# Nanobody mutations at the surface of an LprI domain protein

The target was a lysozyme inhibitor LprI N-terminal domain-containing protein from Nitrobacteraceae. Its site combined a helical face, bearing charged and hydrophobic side chains, with neighbouring strands and loops.

Target sequence: MVFLIVILPIAPAQAMSRYVAVSAGSFFAAAARCEEQNLITPGQAEYLLRALDPYLSKSDKENMATGDAHGKKNSQVFVEAEKKWVSFTPDATSCYRVQGVLDDYRAQLGE

Starting nanobody (VHH) sequence: DVQLVESGGGLVQPGGSLRLSCAASGFTFSTSTMGWFRQAPGKEREFIGAIAPFTSRTYYAISERGRFTISRDNSKNTLYLQMNSLRPEDTAVYYCAAAEKLSINPEREKVYDYWGQGTLVTVSS

Backbone model:
Amino acid sequence: MVFLIVILPIAPAQAMSRYVAVSAGSFFAAAARCEEQNLITPGQAEYLLRALDPYLSKSDKENMATGDAHGKKNSQVFVEAEKKWVSFTPDATSCYRVQGVLDDYRAQLGE
Amino acid sequence: DVQLVESGGGLVQPGGSLRLSCAASGFTFSTSTMGWFRQAPGKEREFIGAIAPFTSRTYYAISERGRFTISRDNSKNTLYLQMNSLRPEDTAVYYCAAAEKLSINPEREKVYDYWGQGTLVTVSS
Repeated sequence: MVFLIVILPIAPAQAMSRYVAVSAGSFFAAAARCEEQNLITPGQAEYLLRALDPYLSKSDKENMATGDAHGKKNSQVFVEAEKKWVSFTPDATSCYRVQGVLDDYRAQLGE
Repeated sequence: DVQLVESGGGLVQPGGSLRLSCAASGFTFSTSTMGWFRQAPGKEREFIGAIAPFTSRTYYAISERGRFTISRDNSKNTLYLQMNSLRPEDTAVYYCAAAEKLSINPEREKVYDYWGQGTLVTVSS
């Protein structure tokens, strides 16, 4: 039951909503920025995206790409629950939270 | 039917300790992010901290300087808040909350789907 990524939609009826997919894309953009600044170990965002790929529909990937591009350009993450973009500045605190979510996704996947 | 029921509140002297519990039912506790919030009289509700479902990694508000510890017991569907070195300004109603998702913004109230009714903690001489 990881809801940011919607790892659960094995069936087509469970494709992520647009806002959830945009949020996920912006999260991975934030993770990549944390990696670029050496605040977390590099390669994690890409590895997790590859692991999640079999569970993502075409529309999920398109909406995630939108979130990634917007988040990267504007230094923001989309908070789906509020339907708002909020600033994301990579630092010790924000990247600790990013690392925590990366670790929890890996744990949910059985790693 | 989802329920979150806090307990363990009461009157304690400054410098004292309390452990709050939050008993959960009606949703999958073991895969949910759990959070603690509090609301002092006349103030907005504020985030204390949260604990992740799979790793049990904890996140604390910057204002919490190591006096509070969040833990969970998935076998008992129970969330805990250990509060030490209590001060009069810790007097508040304490709420537990649950989110069926992961988020890097656990301090945001709208992230949480379910809320308890709260338990009163009074820190007074």

All structures and binding outcomes described here were computed, and none was measured. Residues are numbered sequentially along each chain, without an antibody numbering scheme. Each mutant of the binder was built on the running best and compared with it.

## Charged positions in CDR3

Where Glu100Tyr + Lys110Tyr was made, predicted affinity fell steeply. Binder Lys110 had rested against target Ala81 and Glu82, while Glu100 had no stable partner. The mutant could not be placed reliably, and the effects of the two lost charges could not be separated.

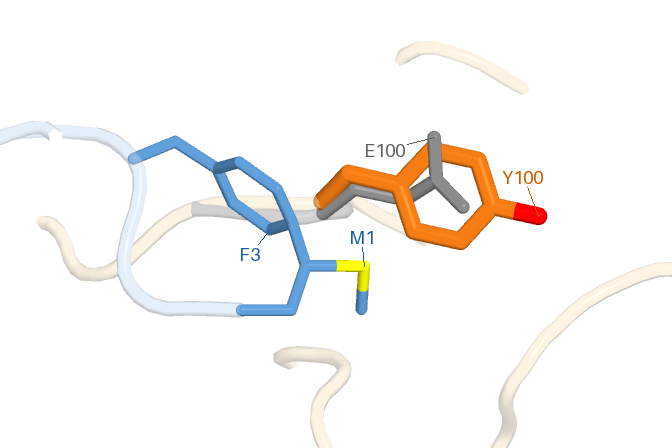
Glu100Tyr is overlaid on the earlier pose near target Met1 and Phe3, with the old side chain gray, the new one orange and target residues blue. Only one of the repeated predictions is pictured each time, with dashes for its possible hydrogen bonds; only those that persist from model to model count as bonds in the text.

When Lys101Arg + Glu107Asp was introduced, predicted binding improved, and this mutant became the running best. Binder Lys101 had only grazed target Phe3, Leu4 and Ala81, whereas arginine formed a salt bridge with target Glu80. The shorter Asp107 kept the bridge to target Arg97. The added ion pair may have helped, but neither mutation was tested alone.

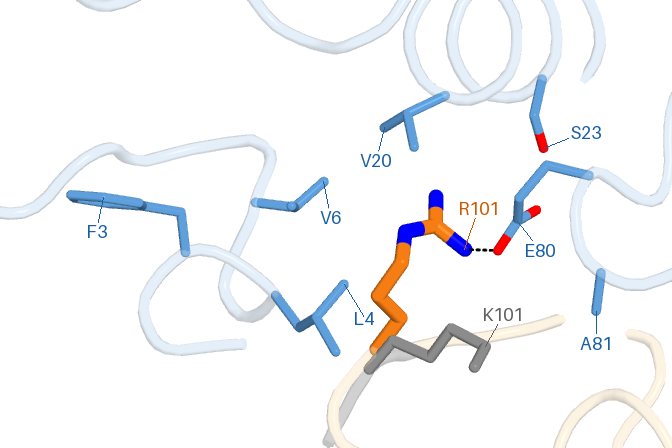
Lys101Arg is shown with target residues including Phe3, Leu4, Glu80 and Ala81.

Glu100Lys made the binder hold the target far less tightly in the model. No dependable pose emerged, and since Glu100 had no steady target contact, lost contacts did not explain the result. A positive charge beside binder Arg101 may have unsettled the loop.

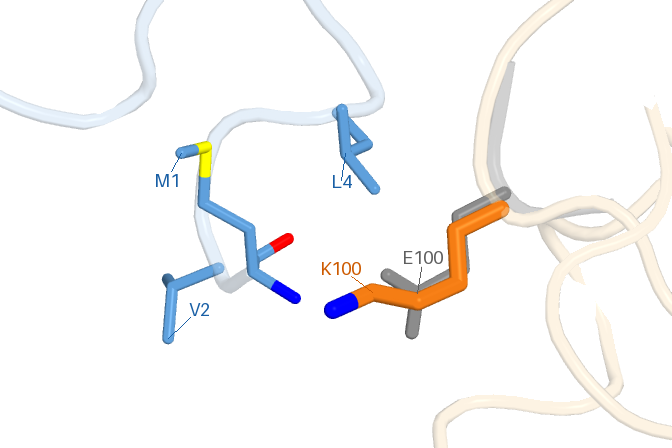
Glu100Lys is overlaid on the earlier pose near target Met1, Val2 and Leu4.

The complex bearing Glu109Pro was predicted to be much looser than with the running best. Binder Glu109 had no lasting contact with the target, and the mutant's placement was uncertain. Proline restricts the backbone and may have distorted CDR3.

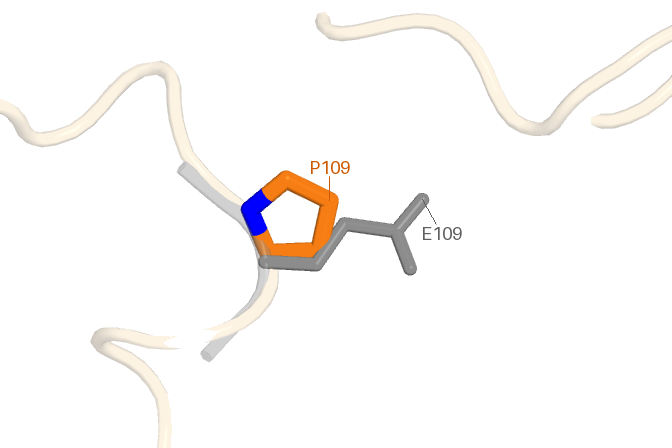
Glu109Pro is overlaid on the earlier pose, with no target residue close enough to draw.

Where Glu100Arg + Arg101Leu was made, computed affinity dropped sharply. Leucine could not keep the salt bridge from Arg101 to target Glu80, and no reliable pose was found. Every mutant lacking binder Glu100 had fared badly, suggesting an indirect role for that acid.

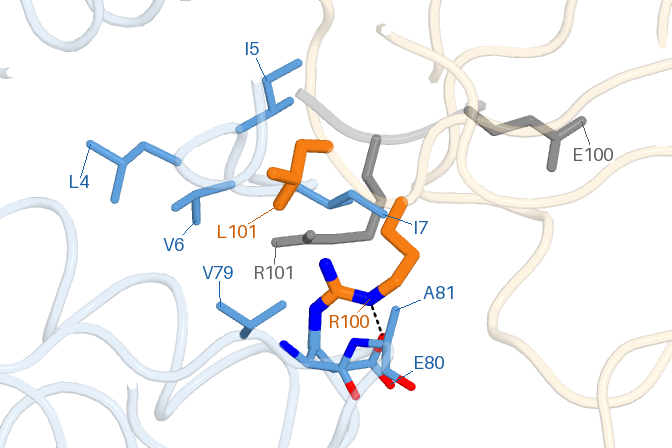
Glu100Arg + Arg101Leu is shown with target residues including Leu4, Val79, Glu80 and Ala81.

Introducing Asp107Tyr greatly weakened predicted binding. Binder Asp107 had paired with target Arg97, a salt bridge that a bulky, neutral ring cannot form. That loss was a plausible cause, although the mutant's own contacts remained unresolved.

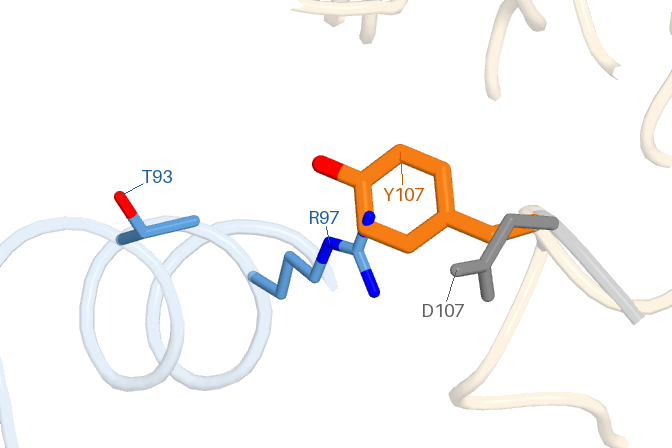
Asp107Tyr is overlaid on the earlier pose beside target Thr93 and Arg97.

## CDR2 and CDR3 along the helices

Arg57Val + Arg101Tyr made the modelled binder grip far less tightly. Binder Arg57 had lain against target Tyr96 and Gly100 and paired with Asp103, while binder Arg101 had paired with target Glu80. Neither replacement could supply a positive charge, which may explain why no convincing pose emerged.

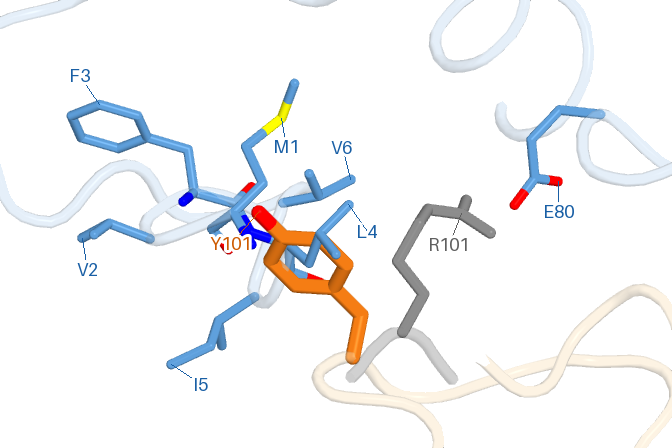
Arg101Tyr is overlaid on the earlier pose near target Met1 through Val6 and Glu80.

The complex bearing Ser56Asp + Tyr59Phe was expected to be much looser. Binder Ser56 had brushed target Asp104, but aspartate made no steady contact. Phe59 still lay against target Tyr96 and Arg97, while binder Pro106 lost its contact with Arg97. Repulsion between the new acid and target Asp104 was one possible cause.

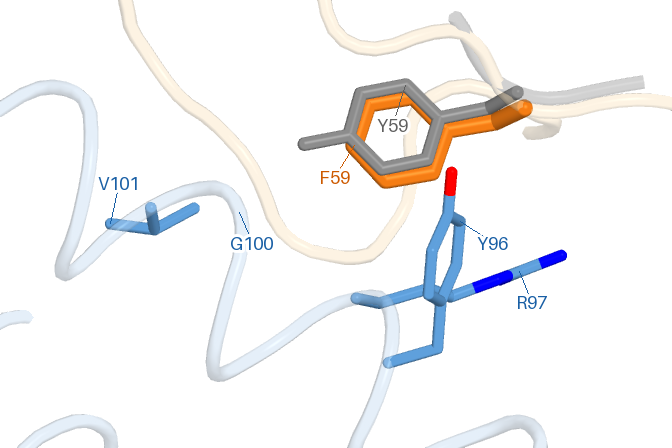
Tyr59Phe is shown with target Tyr96, Arg97, Gly100 and Val101.

Where Ser103Gly was made, predicted affinity declined steeply. Serine had only skimmed target Val101, whereas glycine made a backbone hydrogen bond to target Gln108 in a different binding pose. Added flexibility may have cost CDR3 its earlier fit.

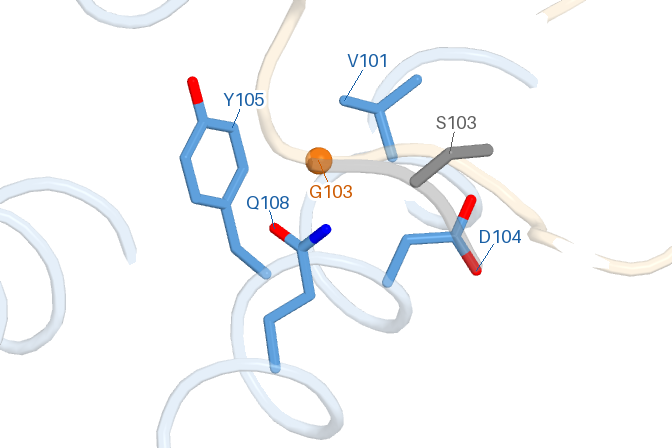
Ser103Gly is shown with the old binder overlaid on the new pose, near target Val101, Asp104, Tyr105 and Gln108.

When Thr55Tyr + Arg108Phe was introduced, modelled binding weakened greatly. Binder Thr55 had hydrogen-bonded to target Asp104 through both backbone and side chain. Binder Arg108 had touched target Val79 and Val86 and formed a salt bridge with Glu82. The mutant had no trustworthy pose, and large rings were probably poor substitutes at one or both polar contacts.

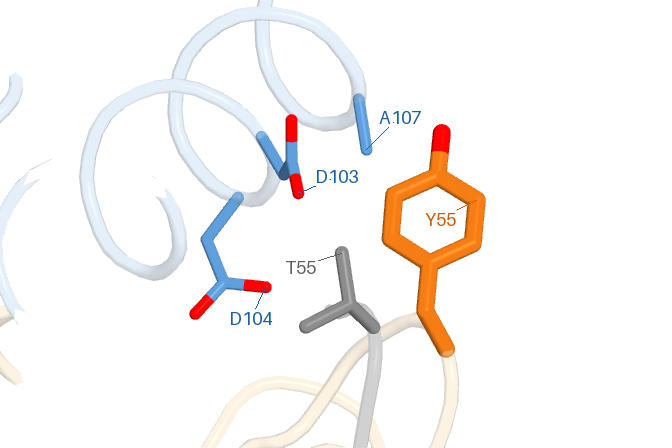
Thr55Tyr is shown with target Asp103, Asp104 and Ala107.

## The strands and the adjoining helical face

Asn105Phe + Asp107Glu was predicted to make the binder stick more tightly, and became the running best. Binder Asn105 had scarcely reached target Val77, Val79 and Arg97, whereas phenylalanine settled against Val77, Val79 and Val86. The restored Glu107 kept the bridge to target Arg97. Covering the hydrophobic valines plausibly drove the gain, although Asn105Phe was not tested alone. Meanwhile, binder Thr58 lost a backbone hydrogen bond to target Tyr96, and binder Arg108 lost contact with target Val79.

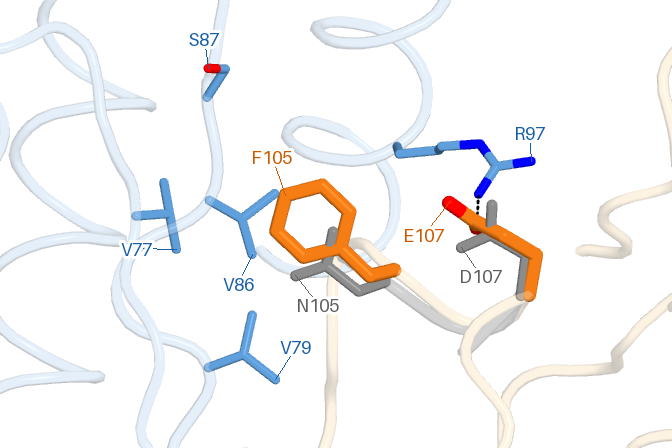
Asn105Phe + Asp107Glu is shown with target Val77, Val79, Val86, Ser87 and Arg97.

The complex bearing Phe54Asn + Tyr59Phe was computed to be looser than with the running best. Asn54 retained the contacts with target Asp104, Ala107 and Gln108 and added a hydrogen bond to Asp104. Phe59 additionally reached target Gly100, and binder Thr58 regained its bond to target Tyr96. These gains did not explain the decline, though asparagine may have buried less surface than the ring it replaced.

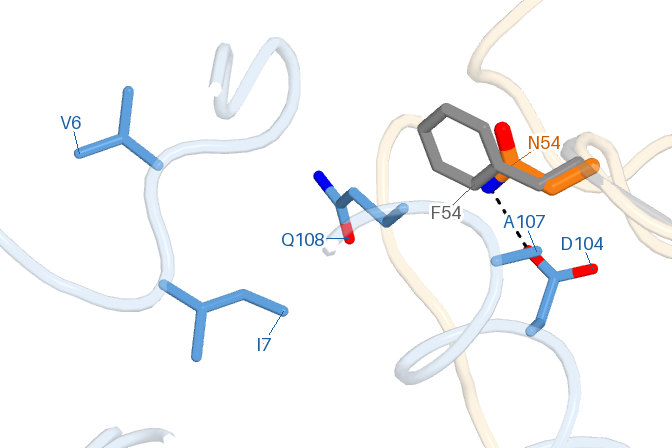
Phe54Asn is shown with target Val6, Ile7, Asp104, Ala107 and Gln108.

Where Ile104Trp + Lys110Tyr was made, predicted affinity fell sharply. Binder Ile104 had nestled among target Phe27, Val77, Phe88, Arg97, Val98 and Val101, and binder Lys110 had touched target Glu82. The mutant could not be positioned with confidence. Tryptophan may have overfilled the pocket, but Lys110Tyr, also present in an earlier poor mutant, could have contributed.

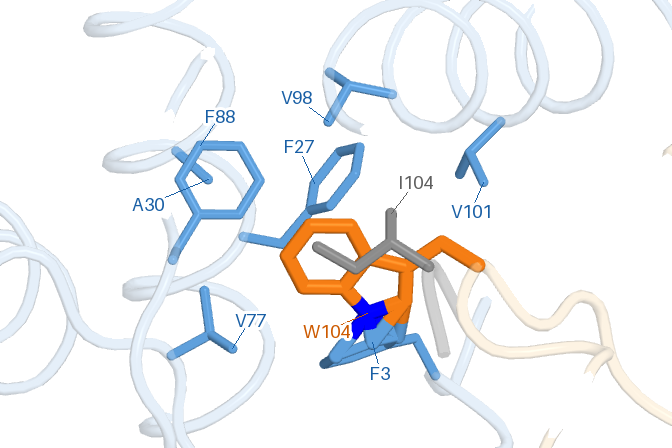
Ile104Trp is shown with target residues including Phe27, Val77, Phe88, Val98 and Val101.

When Tyr59Phe + Ser103Asp was introduced, predicted binding stayed about the same, and the running best was retained. Phe59 kept target Tyr96 and Arg97 as partners and added Gly100, while binder Asp103 only grazed target Val79 and Val101. Binder Ala52 gained contact with target Asp104. Unless the mutations offset each other, the Tyr59 hydroxyl was dispensable, pointing to Ser56Asp and Phe54Asn as the likelier causes of the earlier losses.

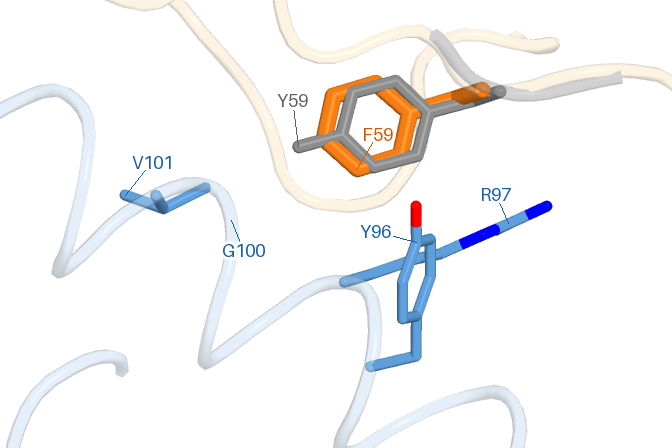
Tyr59Phe is shown beside target Tyr96, Arg97, Gly100 and Val101.

Arg57Phe + Ser103Phe made the binder adhere far less tightly in the model. Binder Arg57 had provided a hydrogen bond to target Tyr96 and a salt bridge to target Asp103, neither possible for a phenyl ring. Binder Ser103 had lightly touched target Val101, and a ring there may have crowded the loop. Without a reliable pose, both explanations remained tentative.

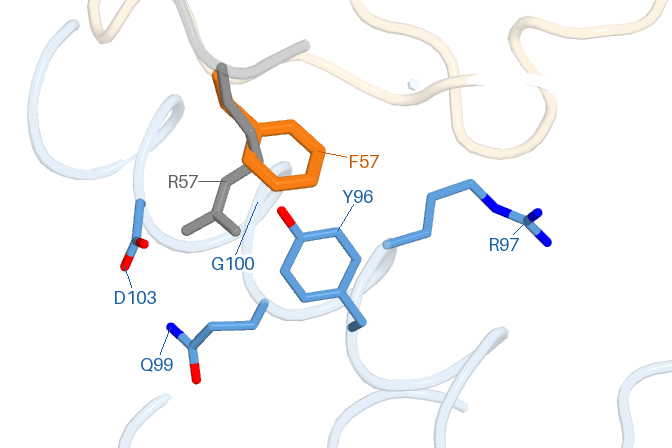
Arg57Phe is shown with target Tyr96, Arg97, Gln99, Gly100 and Asp103.

## The acidic patch and the CDR1 edge

The complex bearing Thr55Ile was predicted to be looser. Isoleucine still lay against target Asp103 and Asp104 and kept the backbone hydrogen bond, but lost the side-chain bond to Asp104. New contacts from binder Arg57 to target Gln99 and the Tyr96 backbone did not compensate, suggesting that the threonine hydroxyl mattered.

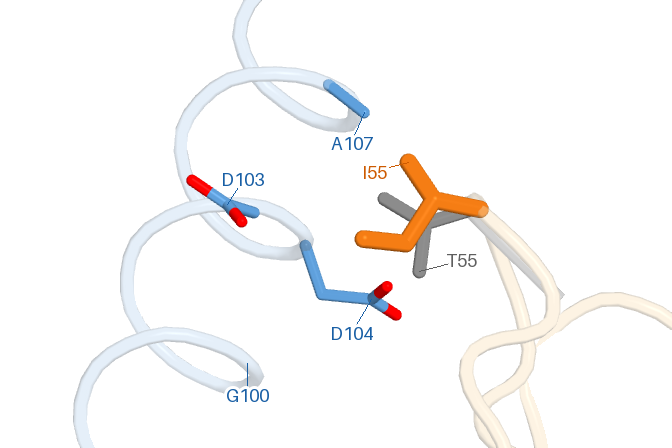
Thr55Ile is shown with target Gly100, Asp103, Asp104 and Ala107.

Where Ser32Tyr was made, predicted affinity climbed, and the mutation was kept. Neither side chain at this CDR1 position made steady contact with the target, so direct contacts did not explain the gain. Binder Thr58 recovered its backbone hydrogen bond to target Tyr96, perhaps through a small adjustment of the loops.

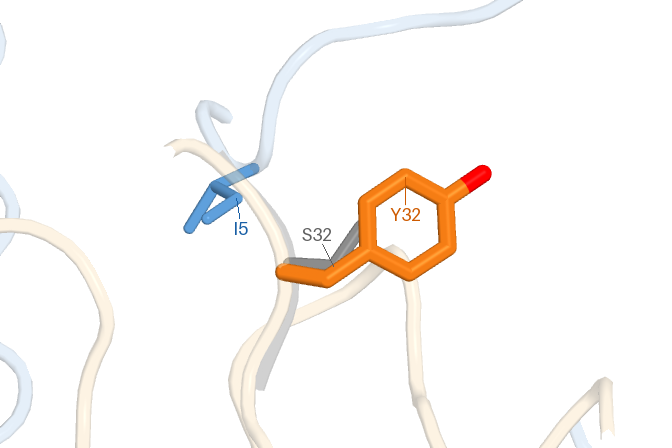
Ser32Tyr is shown with target Ile5.

## The whole interface

The best design overall carried Ser32Tyr + Lys101Arg + Asn105Phe, with position 107 returned to glutamate. It was predicted to bind far better than the starting nanobody, and its interface was modelled with confidence. The earlier salt bridge from binder Arg101 to target Glu80 was not among its steady contacts.

Final sequence: DVQLVESGGGLVQPGGSLRLSCAASGFTFSTYTMGWFRQAPGKEREFIGAIAPFTSRTYYAISERGRFTISRDNSKNTLYLQMNSLRPEDTAVYYCAAAERLSIFPEREKVYDYWGQGTLVTVSS

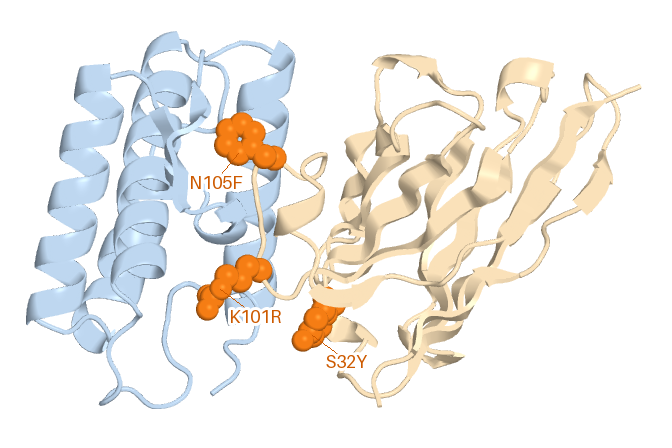
The final complex is shown with the target pale blue, the binder pale orange and the side chains that differ from the start as orange spheres.

The predictions favored a binder that combined hydrophobic contact with matched charges. In CDR3, the aliphatic Ile104 occupied the pocket around target Phe27 and Phe88, Leu102 lay against target Val101 and Tyr105, and the aromatic Phe105 covered the strand valines. Around them, the favored designs kept an acid at 107 facing target Arg97, and arginines at 57 and 108 facing target Asp103 and Glu82. In CDR2, they retained aromatic rings at 54 and 59 and a small hydroxyl-bearing residue at 55 for target Asp104. Tyrosine at binder position 32 appeared to help indirectly.

The predictions disfavored replacing binder Glu100, or altering CDR3 flexibility with Gly103 or Pro109. Mutants that removed salt-bridging charges, enlarged Ile104 or placed an acid at binder position 56 also fared poorly, although most of that evidence came from paired mutations.